The target is a bacterial thioredoxin domain-containing protein. Its binding site is made mostly of loops, with helical and strand residues alongside, and combines hydrophobic side chains, exposed backbone and a few charges.

Target sequence: MLIQKNLKCLFILLGLLLTAGCAKKAPLAPGDLAPDFRLNTIDNKRFYLNEHAGKVVMLNFWAPWCSVCKTEMVHLEKIYTKYKNNGFVLAGINTEEQDVDGAKVIAQEYRLTYPVLTDSKTRTVKLYGVEVLPHTVLIDRKQKVRFIHSGFKESDIRIITEEIELLLKEEK

The binder is a 114-residue nanobody, starting from this sequence: QVQLVESGGGLVQAEGSLRLSCLVSGDIFGGYSMGWYRQAPGKQREFVARINFYGSITYADSVRGRFTISKDNSKKTLYLQMGSLQPEDTAVYYCRLKGSDTYWGQGTQVTVSS

Structure prediction before any mutation:
Amino acid sequence: MLIQKNLKCLFILLGLLLTAGCAKKAPLAPGDLAPDFRLNTIDNKRFYLNEHAGKVVMLNFWAPWCSVCKTEMVHLEKIYTKYKNNGFVLAGINTEEQDVDGAKVIAQEYRLTYPVLTDSKTRTVKLYGVEVLPHTVLIDRKQKVRFIHSGFKESDIRIITEEIELLLKEEK
Amino acid sequence: QVQLVESGGGLVQAEGSLRLSCLVSGDIFGGYSMGWYRQAPGKQREFVARINFYGSITYADSVRGRFTISKDNSKKTLYLQMGSLQPEDTAVYYCRLKGSDTYWGQGTQVTVSS
Repeated sequence: MLIQKNLKCLFILLGLLLTAGCAKKAPLAPGDLAPDFRLNTIDNKRFYLNEHAGKVVMLNFWAPWCSVCKTEMVHLEKIYTKYKNNGFVLAGINTEEQDVDGAKVIAQEYRLTYPVLTDSKTRTVKLYGVEVLPHTVLIDRKQKVRFIHSGFKESDIRIITEEIELLLKEEK
Repeated sequence: QVQLVESGGGLVQAEGSLRLSCLVSGDIFGGYSMGWYRQAPGKQREFVARINFYGSITYADSVRGRFTISKDNSKKTLYLQMGSLQPEDTAVYYCRLKGSDTYWGQGTQVTVSS
């Protein structure tokens, strides 16, 4: 009775601690190390996130059917052109694996010059905790997530531009 | 203009079932996380269930196994199938769309009697 009582209490405490510690991983948050990934561009070139350490990286999650995402692209191309020679990297991540052709058509229509990647089996979407589109993550020169934007409004462009400039001013 | 109209609430006996619907009107499509929230009298609004843009579903612990969220994109309708209802499920239930903007419905009353 005493041994079983002690084992029950210890098991409950260990079970609660293990369940609490293992049951949920915290969502990706500012300050976290950016989860690494490897994806292909729509031109079949490799993109490895960790190869861009020392640069400020923007990840933009989108889909061909997402009209707000396409409105955002006009601004993203301008941002990319402005900062690309100053240590800024932008990757547009198409979340529709089965519609790479749609992503290619849209990239041509919007004259995008930044790399466009396609996610595989929602892996990168899940890795970054993407719940809505568009979704933007800004990663600093030390590969840490700094800013996260879910959805898009025109007023966000000024804020995002200030965030990019802040991160570009920081030391490697 | 985007509007969310909930329906399907009402009075039901304990252990009963209800199906809530949320019709989304307007030129809004895709990219939104869709969900149900509820507010009991005198309490804060609380999360019930959510389905994200690629179909991943999250439930509050208090409803897991009893409630089922689903959507029909062609009908622009979000559903909540509620089973094994208990008096503590009594609340106003709200539909929510979250994306670039956040939209709420006006709510539908669910009352579960003992």

Numbering runs sequentially along each chain rather than by an antibody scheme. All structures and binding outcomes here are computed, not measured.

All three of the nanobody's binding loops reach the target: CDR1 meets L133, CDR2 covers a patch that includes W65, V125 and E131, and CDR3 lies against G151 to K153. Each mutant is built on, and compared with, the best design so far, called the reference. Substitutions are always in the binder.

## Mutant 1: G30L+Y54G

G30 in CDR1 grazes target W65, while Y54 in CDR2 rests against target T122, V125 and K126. What verdict would you give G30L+Y54G?

Prediction: Very unfavourable; binding falls sharply. The binder no longer settles into a reliable position. Losing the tyrosine ring is a plausible cause, though the leucine may contribute.

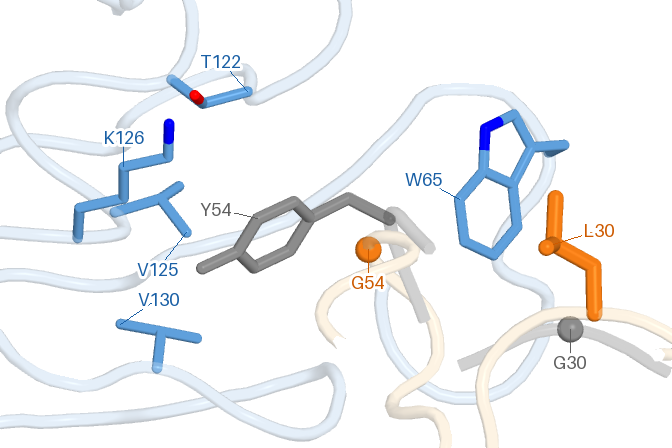
G30L+Y54G laid onto the reference pose, with old side chains gray, new ones orange, and target residues, including W65, V125 and K126, blue. Dashes in these pictures mark polar contacts in a single prediction; the text follows the consensus of the predictions, so the two can differ.

## Mutant 2: S33A+K98W

S33 in CDR1 brushes target E131 and V132, and K98 in CDR3 just reaches V132. How does S33A+K98W alter recognition of the target?

Prediction: Recognition improves, and both substitutions enter the reference. The new residues make the same faint contacts, which neither explain the gain nor show which substitution is responsible.

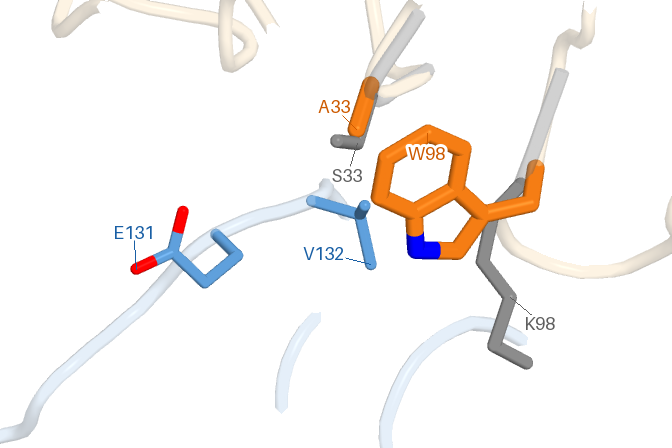
S33A+K98W beside target E131 and V132.

## Mutant 3: F53L+D101S

F53 in CDR2 nestles among target W65, T95, V125 and V130 to L133, with a backbone hydrogen bond to E131. D101 in CDR3 forms a salt bridge with target K153. In what direction, if any, would F53L+D101S move binding?

Prediction: Steeply downward. No dependable complex emerges. Leucine probably fills the hydrophobic patch less well, and serine cannot pair charges with lysine; either loss could dominate.

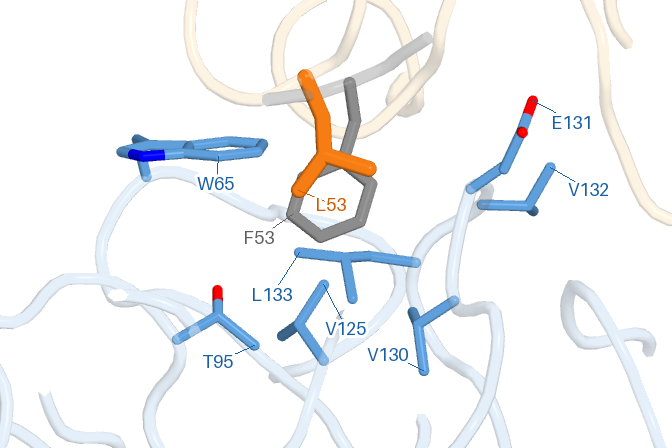
F53L among target W65, T95, V125 and V130 to L133.

## Mutant 4: G30Y

G30 makes only glancing contact with target W65. What would you expect from G30Y?

Prediction: Expect roughly unchanged binding, so the reference keeps glycine. The tyrosine does lie against W65, but the added packing may be offset by the loss of glycine's backbone freedom.

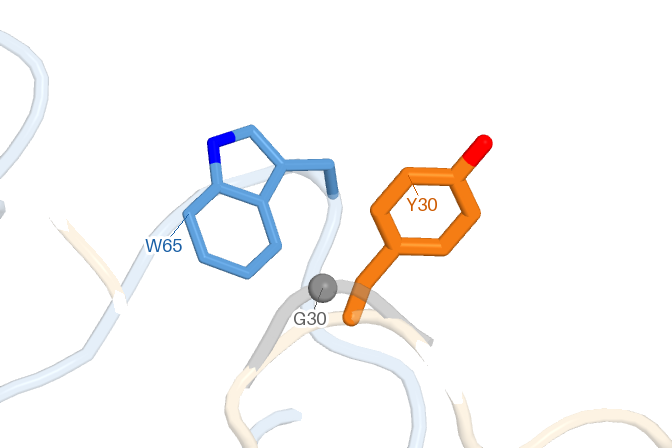
G30Y next to target W65.

## Mutant 5: Y54D

Y54 leans on target V125 and K126. What is your verdict on Y54D?

Prediction: Strongly unfavourable; binding drops a long way. The binder's placement becomes uncertain. Although aspartate could in principle pair with K126, this spot seems to prefer a broad ring covering the valine and the lysine's hydrocarbon stem.

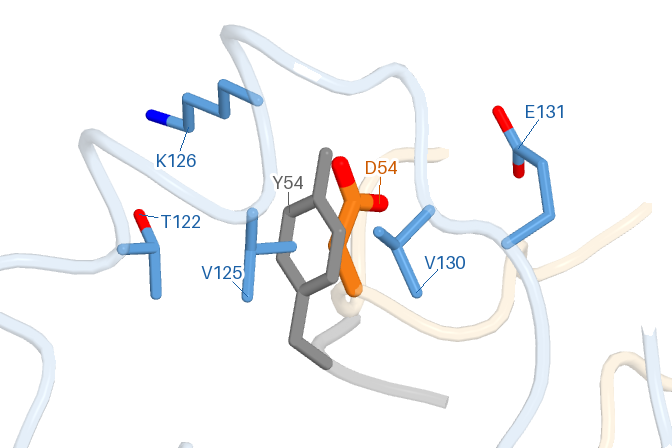
Y54D laid onto the reference pose near target T122, V125 and K126.

## Mutant 6: G31D

G31 in CDR1 shares a backbone-to-backbone hydrogen bond with target L133. How does G31D alter recognition?

Prediction: Recognition worsens greatly, with no convincing bound arrangement. The backbones probably approach too closely here to leave room for a side chain, especially a charged one.

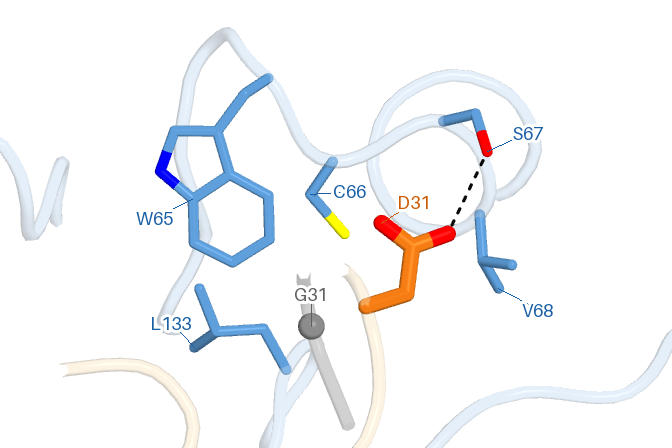
G31D near target W65 to V68 and L133.

## Mutant 7: W98Y

W98 only skims target V132. Which way, if any, would W98Y move binding?

Prediction: Downward. Tyrosine skims V132 too, so the contacts offer no explanation. The larger tryptophan may help support the binder's own loops.

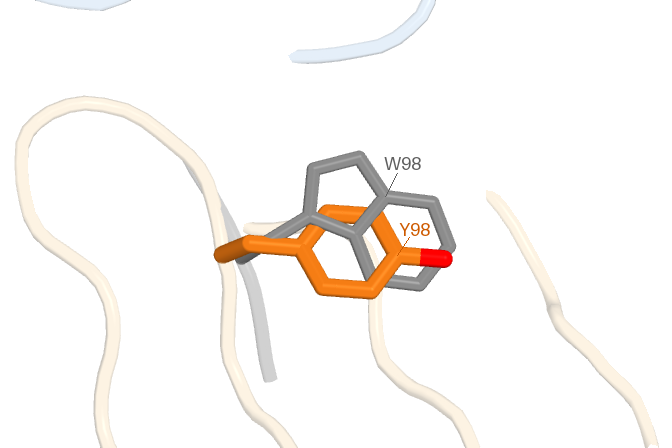
W98Y, with no target residue close enough to draw.

## Mutant 8: S100G

S100 in CDR3 sits against target G151 and F152 and hydrogen-bonds to the F152 backbone. What would you expect from S100G?

Prediction: Expect much weaker binding. The complex is no longer well defined. Glycine removes the hydroxyl and adds flexibility, which may cost both the hydrogen bond and the loop's shape.

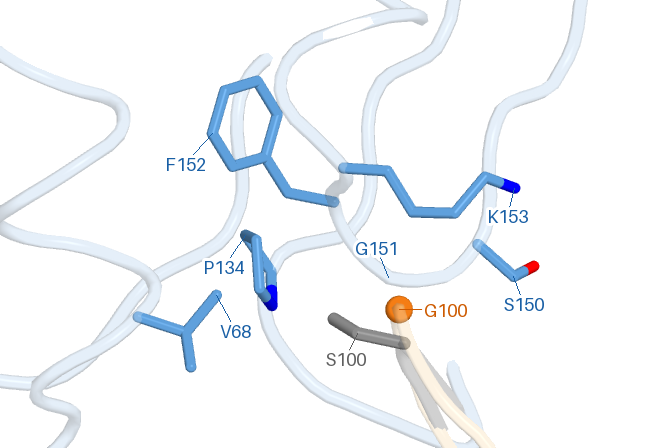
S100G near target V68, P134 and S150 to K153.

## Mutant 9: R50A

R50 in CDR2 has only marginal contact with target E131. What verdict would you give R50A?

Prediction: Very unfavourable; binding plunges. The binder cannot be placed reliably, a bigger effect than so light a contact suggests. Arginine may balance the negative charge of E131 or brace neighbouring binder residues.

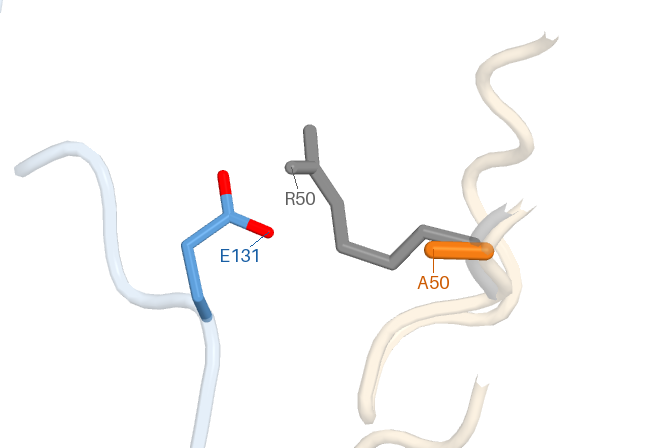
R50A laid onto the reference pose beside target E131.

## Mutant 10: S56D+W98K

S56 in CDR2 has no consistent target contact, and W98 brushes target V132. How does S56D+W98K alter recognition?

Prediction: Recognition worsens. The aspartate just reaches target K126, and the lysine stays lightly in touch with V132. The decline fits the preference for tryptophan seen with W98Y, although S56D may share the blame.

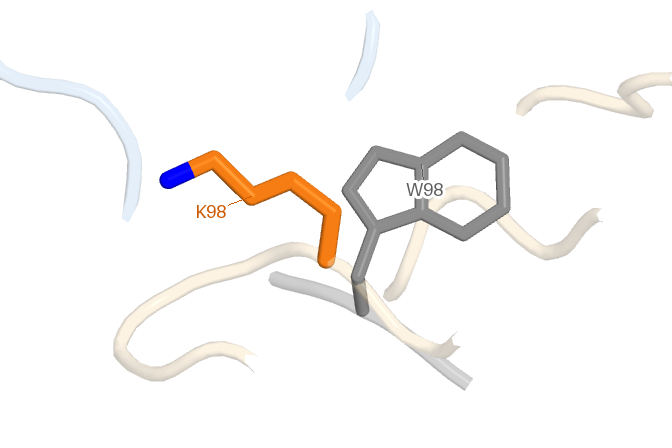
W98K, with no target residue near enough to show.

## Mutant 11: S100Y+D101Y

S100 lies against target G151 and bonds to the F152 backbone, while D101 pairs with target K153. In what direction, if any, would S100Y+D101Y move binding?

Prediction: Far downward. Binder Y100 lies along target G151 to K153, and Y101 hydrogen-bonds to K153, but the bond to the backbone and the salt bridge are gone. Aromatic bulk appears a poor trade for those polar interactions.

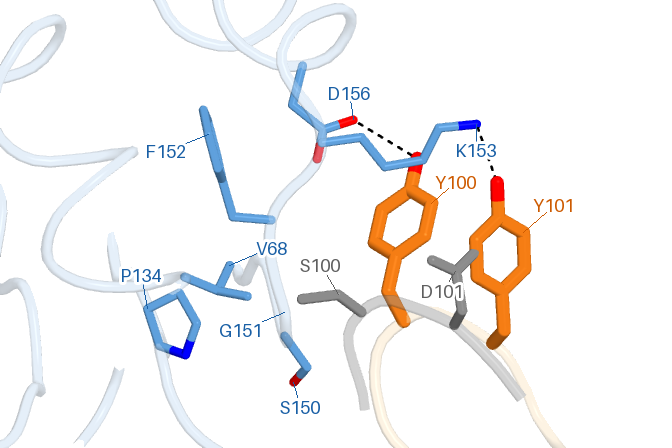
S100Y+D101Y near target V68, P134, S150 to K153 and D156.

## Mutant 12: G30A+F53L

G30 grazes target W65, and F53 occupies the target's hydrophobic patch around W65, V125 and L133. What would you expect from G30A+F53L?

Prediction: Expect far weaker binding. No trustworthy docking remains. Since position 30 tolerates even tyrosine and both mutants containing F53L fare badly, the lost phenylalanine is the likelier cause, though F53L is not tested alone.

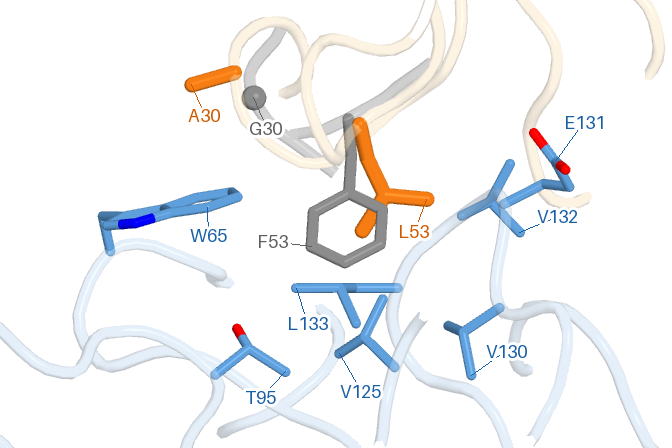
G30A+F53L laid onto the reference pose among target W65, T95, V125 and V130 to L133.

## Mutant 13: G31R+G99L

G31 bonds to the backbone of target L133, and G99 in CDR3 lightly contacts target V132, S150 and G151. How would you judge G31R+G99L?

Prediction: Highly unfavourable; binding falls steeply. The binder finds no clear seat. Large side chains at either glycine could hold the loops away from the target.

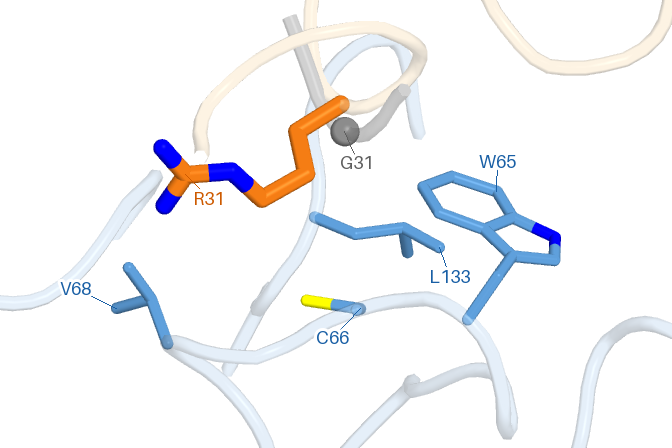
G31R near target W65, C66, V68 and L133.

## Mutant 14: G99I

G99 sits just within reach of target V132, S150 and G151. How does G99I alone alter recognition?

Prediction: Recognition becomes much worse, and the binding geometry is unresolved. Isoleucine may not fit the gap, or the loop may need backbone angles that suit only glycine.

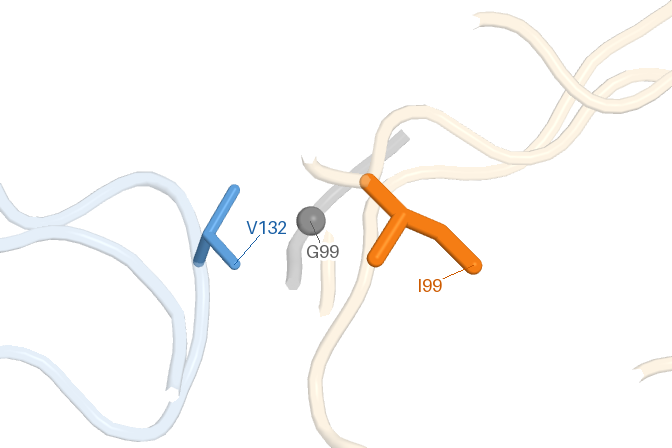
G99I beside target V132.

## Mutant 15: G99V+S100T

G99 skims target V132, S150 and G151, while S100 rests on target G151 and F152 and bonds to the latter's backbone. Which way, if any, would G99V+S100T move binding?

Prediction: Sharply downward, leaving no credible bound position. Threonine retains a hydroxyl, and G99I suggests that a branched residue at 99 could be enough to cause the loss. An effect of S100T cannot be excluded.

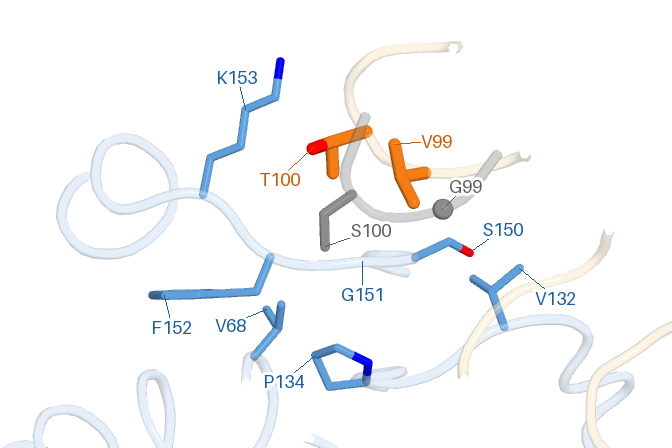
G99V+S100T laid onto the reference pose near target V132, P134 and S150 to K153.

## Mutant 16: F53W

F53 contacts target W65, T95, V125 and V130 to L133, and its backbone bonds to that of E131. What would you expect from F53W?

Prediction: Weaker binding is likely. Tryptophan keeps most of the packing but loses V130 and the backbone bond. The larger ring probably shifts the loop, and a new salt bridge between binder R50 and target E131 does not appear to compensate.

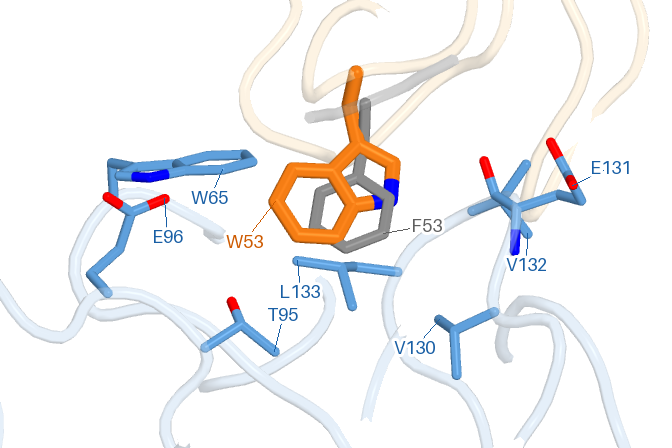
F53W among target W65, T95, E96 and V130 to L133.

## Mutant 17: F29D

F29 in CDR1 makes no lasting contact with the target. What verdict would you give F29D?

Prediction: Very favourable; binding rises greatly, and F29D joins the reference. The aspartate tucks against target S67 and V68 and hydrogen-bonds to their backbone. These residues begin a helix, where free backbone NH groups probably welcome a negative carboxylate. Elsewhere, binder R50 gains a salt bridge with target E131, and binder Y54 regains contact with target T122.

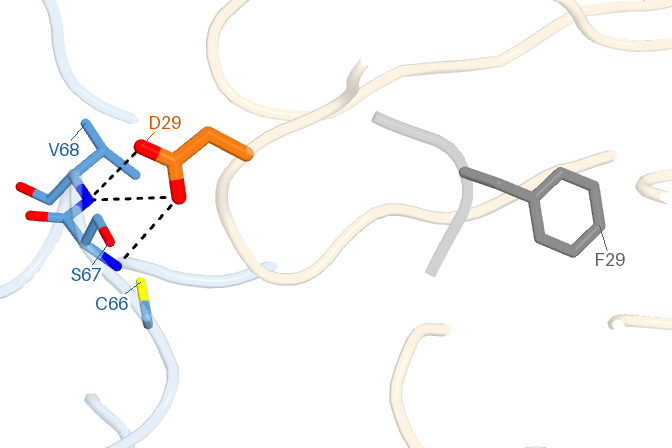
F29D near target C66, S67 and V68, with the old binder laid onto the new pose.

## What this target wants

The best design is F29D+S33A+K98W. It is predicted to bind far better than the starting nanobody, and its interface is modelled with confidence.

Final sequence: QVQLVESGGGLVQAEGSLRLSCLVSGDIDGGYAMGWYRQAPGKQREFVARINFYGSITYADSVRGRFTISKDNSKKTLYLQMGSLQPEDTAVYYCRLWGSDTYWGQGTQVTVSS

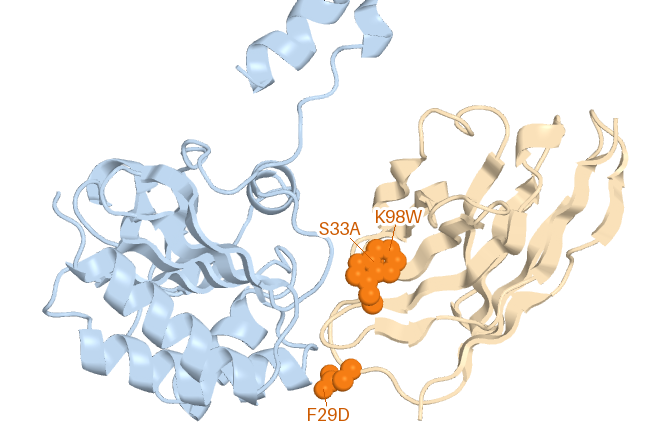
The whole final complex, with the target pale blue, the binder pale orange, and the side chains of F29D+S33A+K98W as orange spheres.

The predictions favour an aromatic core in CDR2: phenylalanine at 53 for the target's hydrophobic patch, and tyrosine at 54 over target T122, V125 and K126. Beside them, binder R50 and N52 engage target E131 through a salt bridge and a hydrogen bond.

Around that core, they favour short polar side chains with specific partners: aspartate at 29 for the backbone of target S67 and V68, serine at 100 for the backbone of target F152, and aspartate at 101 for target K153. Glycine is preferred at binder positions 31 and 99, probably because it permits close approach. Tryptophan is preferred at 98 for reasons the contacts leave open, and alanine at 33 accompanies it without a separate test.

The predictions argue against adding side chains at 31 or 99, resizing the ring at 53, or stripping away Y54, R50 or the S100 hydroxyl. Light contact does not make a position free to change, and extra packing, as at 30, need not help. The largest predicted gain comes from giving exposed target backbone a well-placed hydrogen-bond partner.